# Changes to a nanobody against the Gp138 N-terminal domain-containing protein

The target was a phage protein Gp138 N-terminal domain-containing protein from Pseudomonadota.

Target sequence: MTLRGVEITIAANEARLQGLRDLLLDVGSGTACVRFFADAERPAFGEASALPMLVELPLAKPCGEIVAGRLRLLARDAAGAMILESGIATWGRIVSAAGALVMDVDVSAEGGDGQIQIPDSTQLYAGGYLTLAPTSYIE

The site combined strand residues of the target, including Arg35, Glu56, Pro58, Met82 and Tyr129, with loop residues, including Thr31, Arg76, Asp77, Ala79, Gly80 and Leu84. The binder was a 116-residue nanobody, numbered sequentially along its chain rather than by an antibody scheme.

Starting design: QVQLQESGGGLVQAGGSLRLSCVASGRDYRIIDAVWFRQAPGKERKFVAAILNGRTHYAESVKGRFTISRDNAKNTVHLQMNSLKPEDTAVYYCHSRDFDSGEEYWGKGTQVTVSS

The predicted pose of the binder on its target:
Amino acid sequence: MTLRGVEITIAANEARLQGLRDLLLDVGSGTACVRFFADAERPAFGEASALPMLVELPLAKPCGEIVAGRLRLLARDAAGAMILESGIATWGRIVSAAGALVMDVDVSAEGGDGQIQIPDSTQLYAGGYLTLAPTSYIE
Amino acid sequence: QVQLQESGGGLVQAGGSLRLSCVASGRDYRIIDAVWFRQAPGKERKFVAAILNGRTHYAESVKGRFTISRDNAKNTVHLQMNSLKPEDTAVYYCHSRDFDSGEEYWGKGTQVTVSS
């Protein structure tokens, strides 16, 4: 099935992204975060991973900047989050500051096709630290 | 100069309990996020339990048996270990990081031995 595309103004796209950030992701007492998983294929949206979470990365508050029509996600801590389990990160679950599921995304190394990108490699080692590449964005 | 110090390890029979403690020694360091790892001889270090971003996380092998908690007044993190099994035998390490400075702190570890 092919759906007809929607064309929007720059202002409308910015408003959509501001709504996602301000009204969904940042709502709650904590921060939004990205939970990283190693499943070879991402589960159906909302379904649990068959594998342990590799790392939970808190996002800043606000969780990102709207730059060039994209929401660029920012980690809360520049040094990143401690990795709990070793594995190859393939996908992430973004939850709001209130802990509510907002989206599931693909993960790749910087320069790949993932919405969330990791600077050097998607291979993670327990005890190390994970940070976001600056190319981690939602359109 | 900051050192995490684990305590509470020891020898216990299967089915028993131990309570590990982790405290920062030296300077003014407040433990906010903390992780327990364990390492058996000849094996990789493995995640056990964590308090991160106000939430607790557990390895599958310890869920329902282990509880991590933080005592802010005493700047101490605890790991309550119940229903211990021989496979829980390991050196247990506490880890924390100061997000302001980026400094990582590890303890020297405390031995837990569970006899069958």

All structures were computed, and each change was judged from its predicted interface, not by measurement.

## Round 1: N53G

The N53G variant was predicted to bind less well than the starting design. Asn53, in the binder's CDR2, had rested against the target's Pro58 and hydrogen-bonded to its Arg76. Glycine has no side chain for either job and makes a loop more flexible, which may explain why the variant could not be placed reliably. Asn53 stayed.

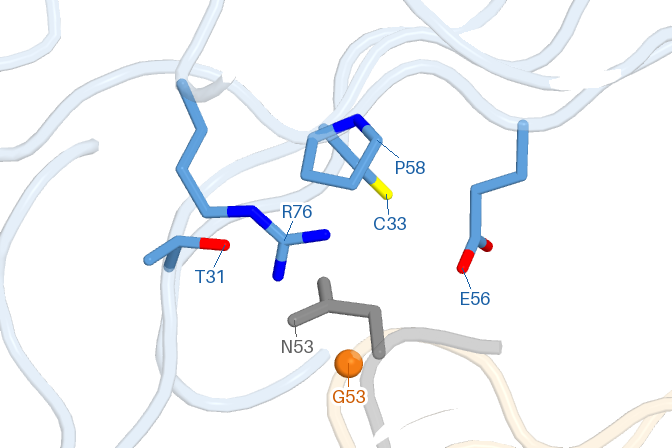
N53G near the target's Pro58 and Arg76, with the old side chain in gray, the new one in orange and target residues in blue. Each close-up shows one of several predicted models, with close polar atoms joined by dashes; the text goes by what most predictions agree on, which may be fewer bonds.

## Round 2: H95W and R97Q

H95W with R97Q was a large predicted setback. In the binder's CDR3, His95 had touched the target's Met82 and hydrogen-bonded to its Tyr129. Arg97 had lain against the target's Ala79 and Tyr129, hydrogen-bonding to the backbone of Ala79 and Gly80. Tryptophan adds bulk and glutamine gives up reach and charge, but without a dependable model of the complex, neither could be singled out. Both were dropped.

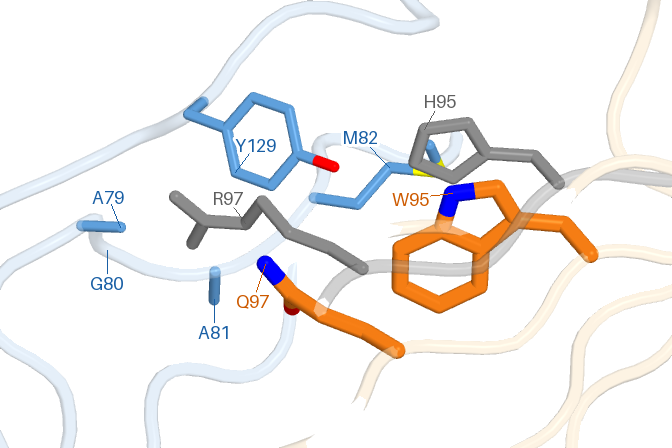
H95W and R97Q beside the target's Ala79, Gly80, Met82 and Tyr129.

## Round 3: R55I and R97G

Modelling suggested that R55I with R97G greatly loosened binding relative to the starting design. The binder's Arg55, in CDR2, had formed a salt bridge with the target's Glu56, while sitting near the like charge of its Arg35. Isoleucine cannot pair with an acid, and glycine at binder position 97 cannot reach across to the target's backbone. No trustworthy binding arrangement emerged, and the pair was discarded.

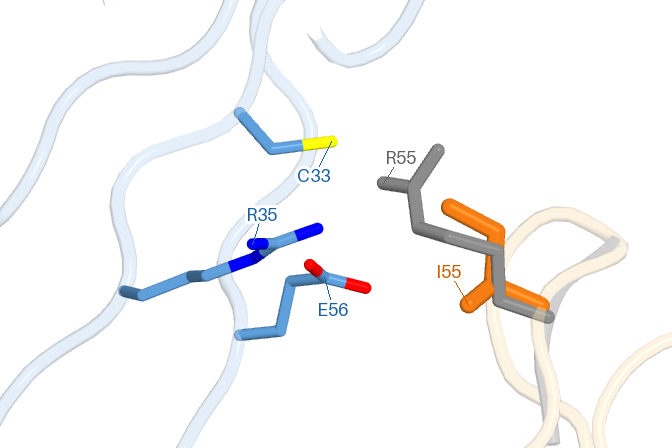
R55I near the target's Cys33, Arg35 and Glu56.

## Round 4: R97A

R97A was flagged for a large predicted loss of affinity. Here the binder's Arg97 was replaced alone, and the variant's position on the target became uncertain. Arginine's long side chain ends in hydrogen-bond donors well suited to backbone carbonyls, so its hold on the target's Ala79 and Gly80 was probably important. Arg97 was retained.

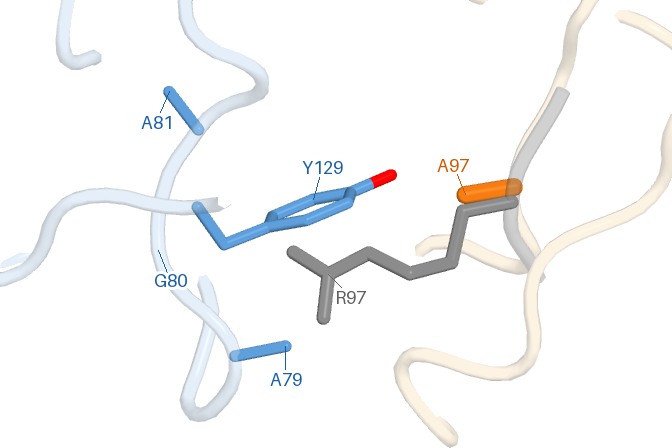
R97A beside the target's Ala79, Gly80, Ala81 and Tyr129.

## Round 5: R55Q

The R55Q variant fell far short of the starting design in predicted binding. Glutamine at binder position 55 would remove the repulsion from the target's Arg35, but also the salt bridge to its Glu56. The complex could not be modelled with confidence, suggesting that a neutral, polar side chain was not in itself enough here. The change was rejected.

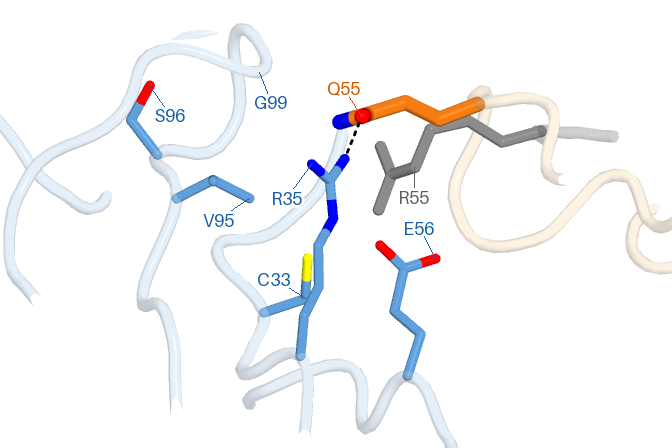
R55Q near the target's Cys33, Arg35 and Glu56.

## Round 6: L52V and R55H

L52V with R55H brought a large predicted improvement. In the binder's CDR2, Leu52 had leaned on the target's Leu84, whereas the shorter Val52 met its Glu56 and Pro58. The binder's His55 lay against the target's Glu56 and hydrogen-bonded to both Glu56 and Arg35.

A neutral histidine ring can donate and accept hydrogen bonds, so it plausibly suited this oppositely charged pair without arginine's repulsion. Glutamine can also do both, which hinted that the ring's shape or the accompanying valine mattered too. Neither change was tested alone, and both were carried forward in the best design so far.

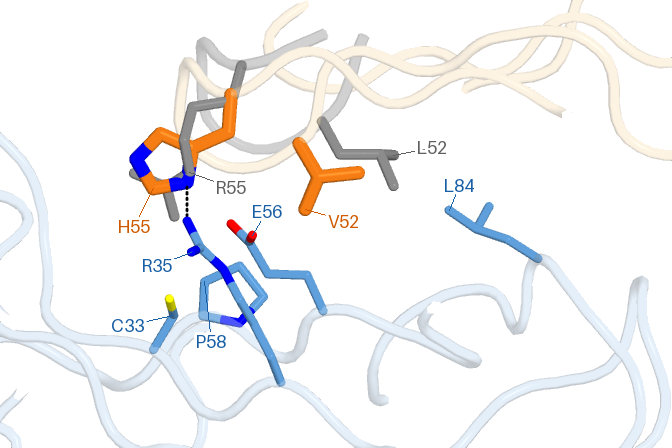
L52V and R55H among the target's Arg35, Glu56, Pro58 and Leu84.

## Round 7: S101T

The modelled complex suggested that S101T left binding about level with the best design so far. Neither serine nor threonine at this CDR3 position of the binder touched the target consistently, so the extra methyl group presumably had nothing to engage. Ser101 stayed.

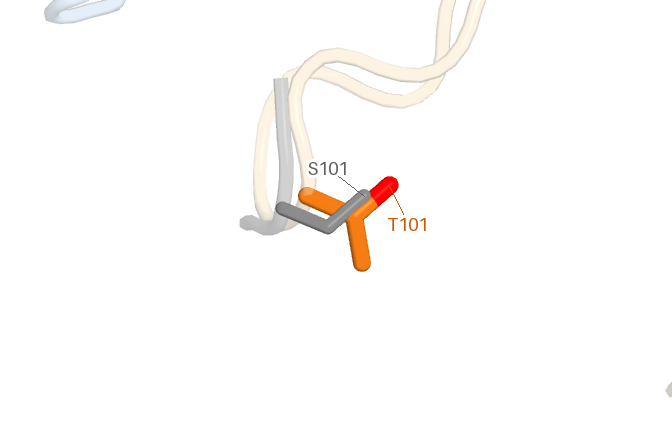
S101T, with no target residue close enough to be drawn.

## Round 8: Y29F

Y29F was flagged for a predicted gain in affinity. The change removed a hydroxyl group in the binder's CDR1, but neither ring made lasting contact with the target, so the contacts did not explain the gain. An effect on loop shape was conceivable. Phe29 joined Val52 and His55 in the best design so far.

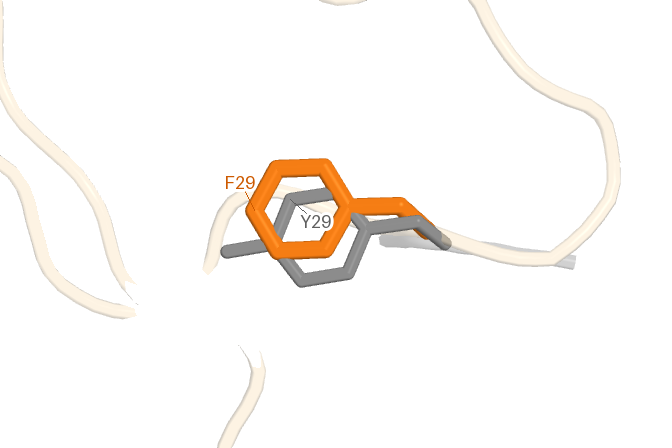
Y29F, with no target residue near enough to appear.

## Round 9: D33W and H55G

The variant with D33W and H55G was predicted to bind far less well than the best design so far. Asp33, in the binder's CDR1, had formed a salt bridge with the target's Arg76, though close to the like charge of its Asp77. Tryptophan replaced that acid with a bulky, uncharged ring, while glycine removed the binder's His55 link to the target's Arg35 and Glu56. Either loss might account for the lack of a reliable complex. Neither change was kept.

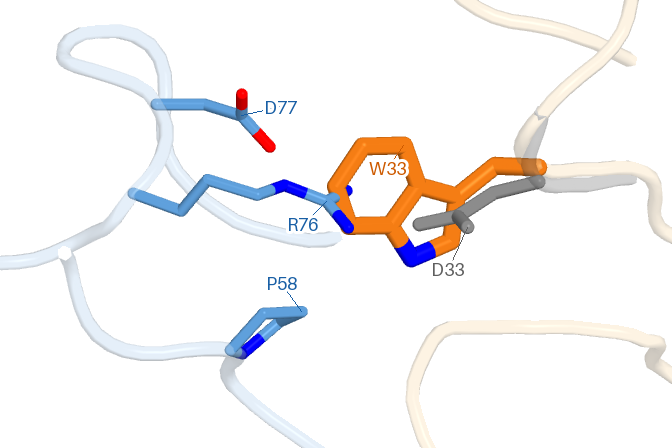
D33W, with the variant laid onto the earlier design's pose, near the target's Pro58, Arg76 and Asp77.

## Round 10: N53T and H55Q

N53T with H55Q amounted to a major predicted setback. By now the binder's Asn53 hydrogen-bonded to the side chain and backbone of the target's Thr31 and still rested on its Pro58, while the binder's His55 bridged the target's Arg35 and Glu56. Both replacements were polar, yet no convincing placement was found. These CDR2 hydrogen bonds may have needed a particular geometry, though the separate effects were unknown. The pair was dropped.

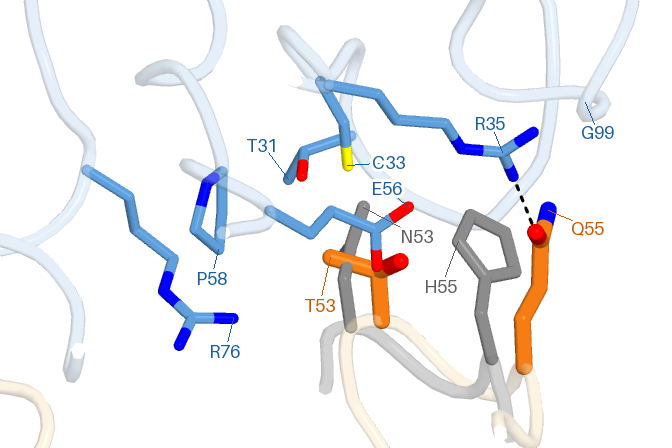
N53T and H55Q near the target's Thr31, Arg35, Glu56 and Pro58.

## Round 11: V35L and F99N

Modelling suggested that V35L with F99N loosened binding relative to the best design so far. In the binder's CDR1, Leu35 touched the target's Met82 and Leu84 just as valine had. In its CDR3, Phe99 had lain against the target's Arg76 and Asp77, which Asn99 only grazed. The binder's Arg97 picked up a hydrogen bond to the backbone of the target's Gly80, evidently without compensating. Losing the ring's broad surface was one possible cause and crowding by leucine another. Both changes were set aside.

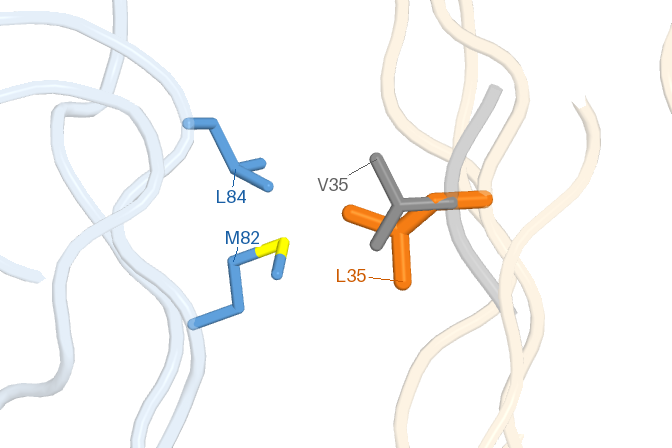
V35L against the target's Met82 and Leu84.

## Round 12: I32E

I32E was flagged as making little difference to predicted affinity. Ile32, in the binder's CDR1, had only brushed the target's Arg76. Glutamate might have paired with that arginine, but it formed no persistent contact, so little was apparently lost or gained. Ile32 remained.

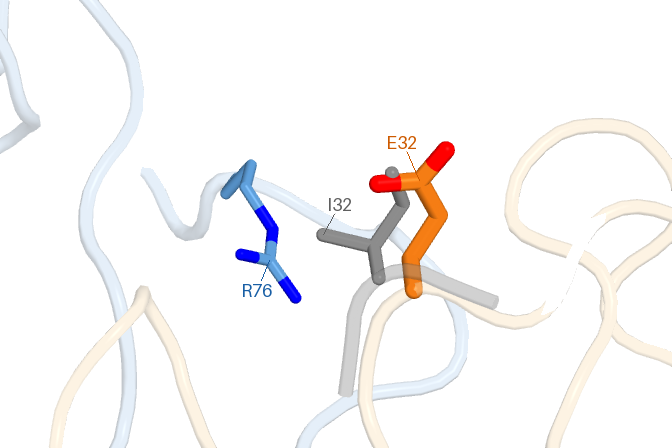
I32E near the target's Arg76.

## Round 13: E104G

The E104G variant outperformed the best design so far in predicted binding. Glu104, in the binder's CDR3, had pressed against the target's Tyr129, which glycine scarcely reached. The binder's Arg97 gave up its contacts with the target's Ala79 and Tyr129 and settled against its Asp77, despite coming near the like charge of Arg76. The binder's Ile32 now rested on the target's Arg76.

Removing the acidic side chain may have freed CDR3 to adopt a better fit, making the benefit indirect. Gly104 was carried forward.

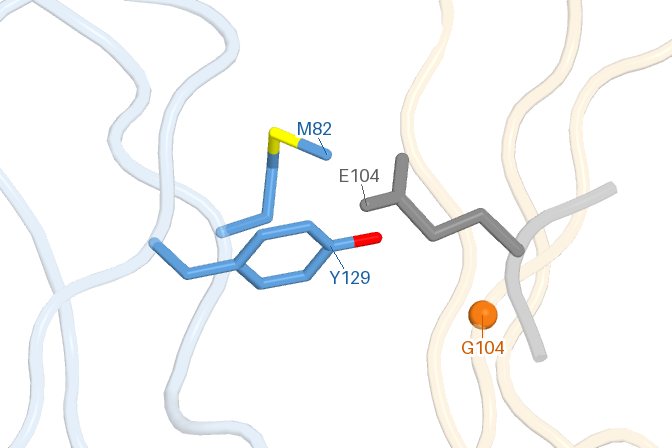
E104G beside the target's Met82 and Tyr129.

## Round 14: I32N and D33F

I32N with D33F was a severe predicted setback. The binder's Ile32 and Asp33 had both engaged the target's Arg76, by packing and a salt bridge respectively. Asn32 made no regular contact, and Phe33 only skimmed the target's Tyr129. The binder's Arg97 left the vicinity of Arg76 and hydrogen-bonded to Tyr129. The lost salt bridge was a plausible cause, consistent with round 9, but Asp33 was never replaced alone. Both changes were rejected.

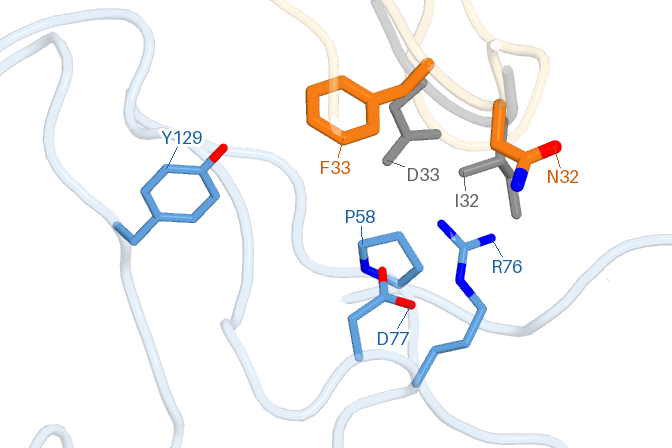
I32N and D33F near the target's Arg76, Asp77 and Tyr129.

## Round 15: V52Y

The modelled complex suggested that V52Y greatly loosened binding relative to the best design so far. The binder's Val52 had fitted against the target's Glu56 and Pro58. Tyrosine kept Pro58, lost Glu56, reached Ala81 and hydrogen-bonded to the backbone of Met82. Elsewhere, the binder's Arg97 regained the target's Tyr129, while its Ile32 lost the target's Arg76. The large ring probably disturbed the surrounding fit by more than its new contacts repaid. Val52 stayed.

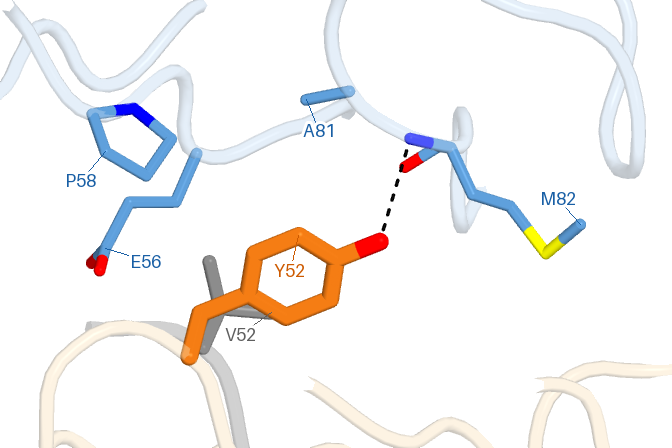
V52Y among the target's Glu56, Pro58, Ala81 and Met82.

## The final design

The best design overall came from round 13 and carried Y29F, L52V, R55H and E104G. Its interface was modelled with confidence, and its predicted binding was far better than the starting design's.

Final design: QVQLQESGGGLVQAGGSLRLSCVASGRDFRIIDAVWFRQAPGKERKFVAAIVNGHTHYAESVKGRFTISRDNAKNTVHLQMNSLKPEDTAVYYCHSRDFDSGEGYWGKGTQVTVSS

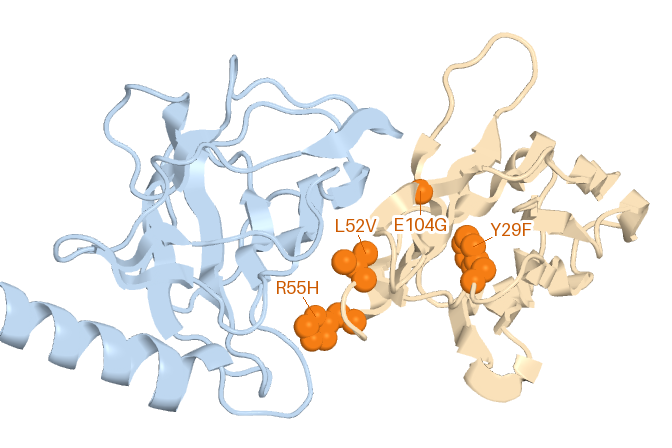
The whole final complex, with the target in pale blue, the binder in pale orange and side chains that differ from the start as orange spheres.

## What the predictions favored against this target

The target's hydrophobic Met82 and Leu84 were covered by nonpolar or aromatic binder residues: Val35, Phe37, Phe47, Ala50, His95 and Trp106. Most were never varied, so their importance was inferred from contacts alone. The binder's His95 also hydrogen-bonded to the target's Tyr129, and its His57 to the target's Glu56.

Around that patch, the predictions favored specific polar partners. The binder's long, basic Arg97 ended up salt-bridged to the target's Asp77 and hydrogen-bonded to its Gly80 backbone, and every variant lacking it fared far worse. An acid at binder position 33 suited the target's Arg76, and asparagine at position 53 suited its Thr31 and Pro58. For the target's Arg35, Glu56 and Pro58, the favored combination was a compact Val52 with a hydrogen-bonding His55. Binder Gly104 and Phe29 were also preferred, apparently for indirect reasons, while the changes tried alone at 32 and 101 mattered little.

The predictions argued against shortening the binder's Arg97, or placing glycine at 53, glutamine at 55 or a bulky tyrosine at 52. On the weaker evidence of paired changes, they also discouraged trading Asp33 for an aromatic ring.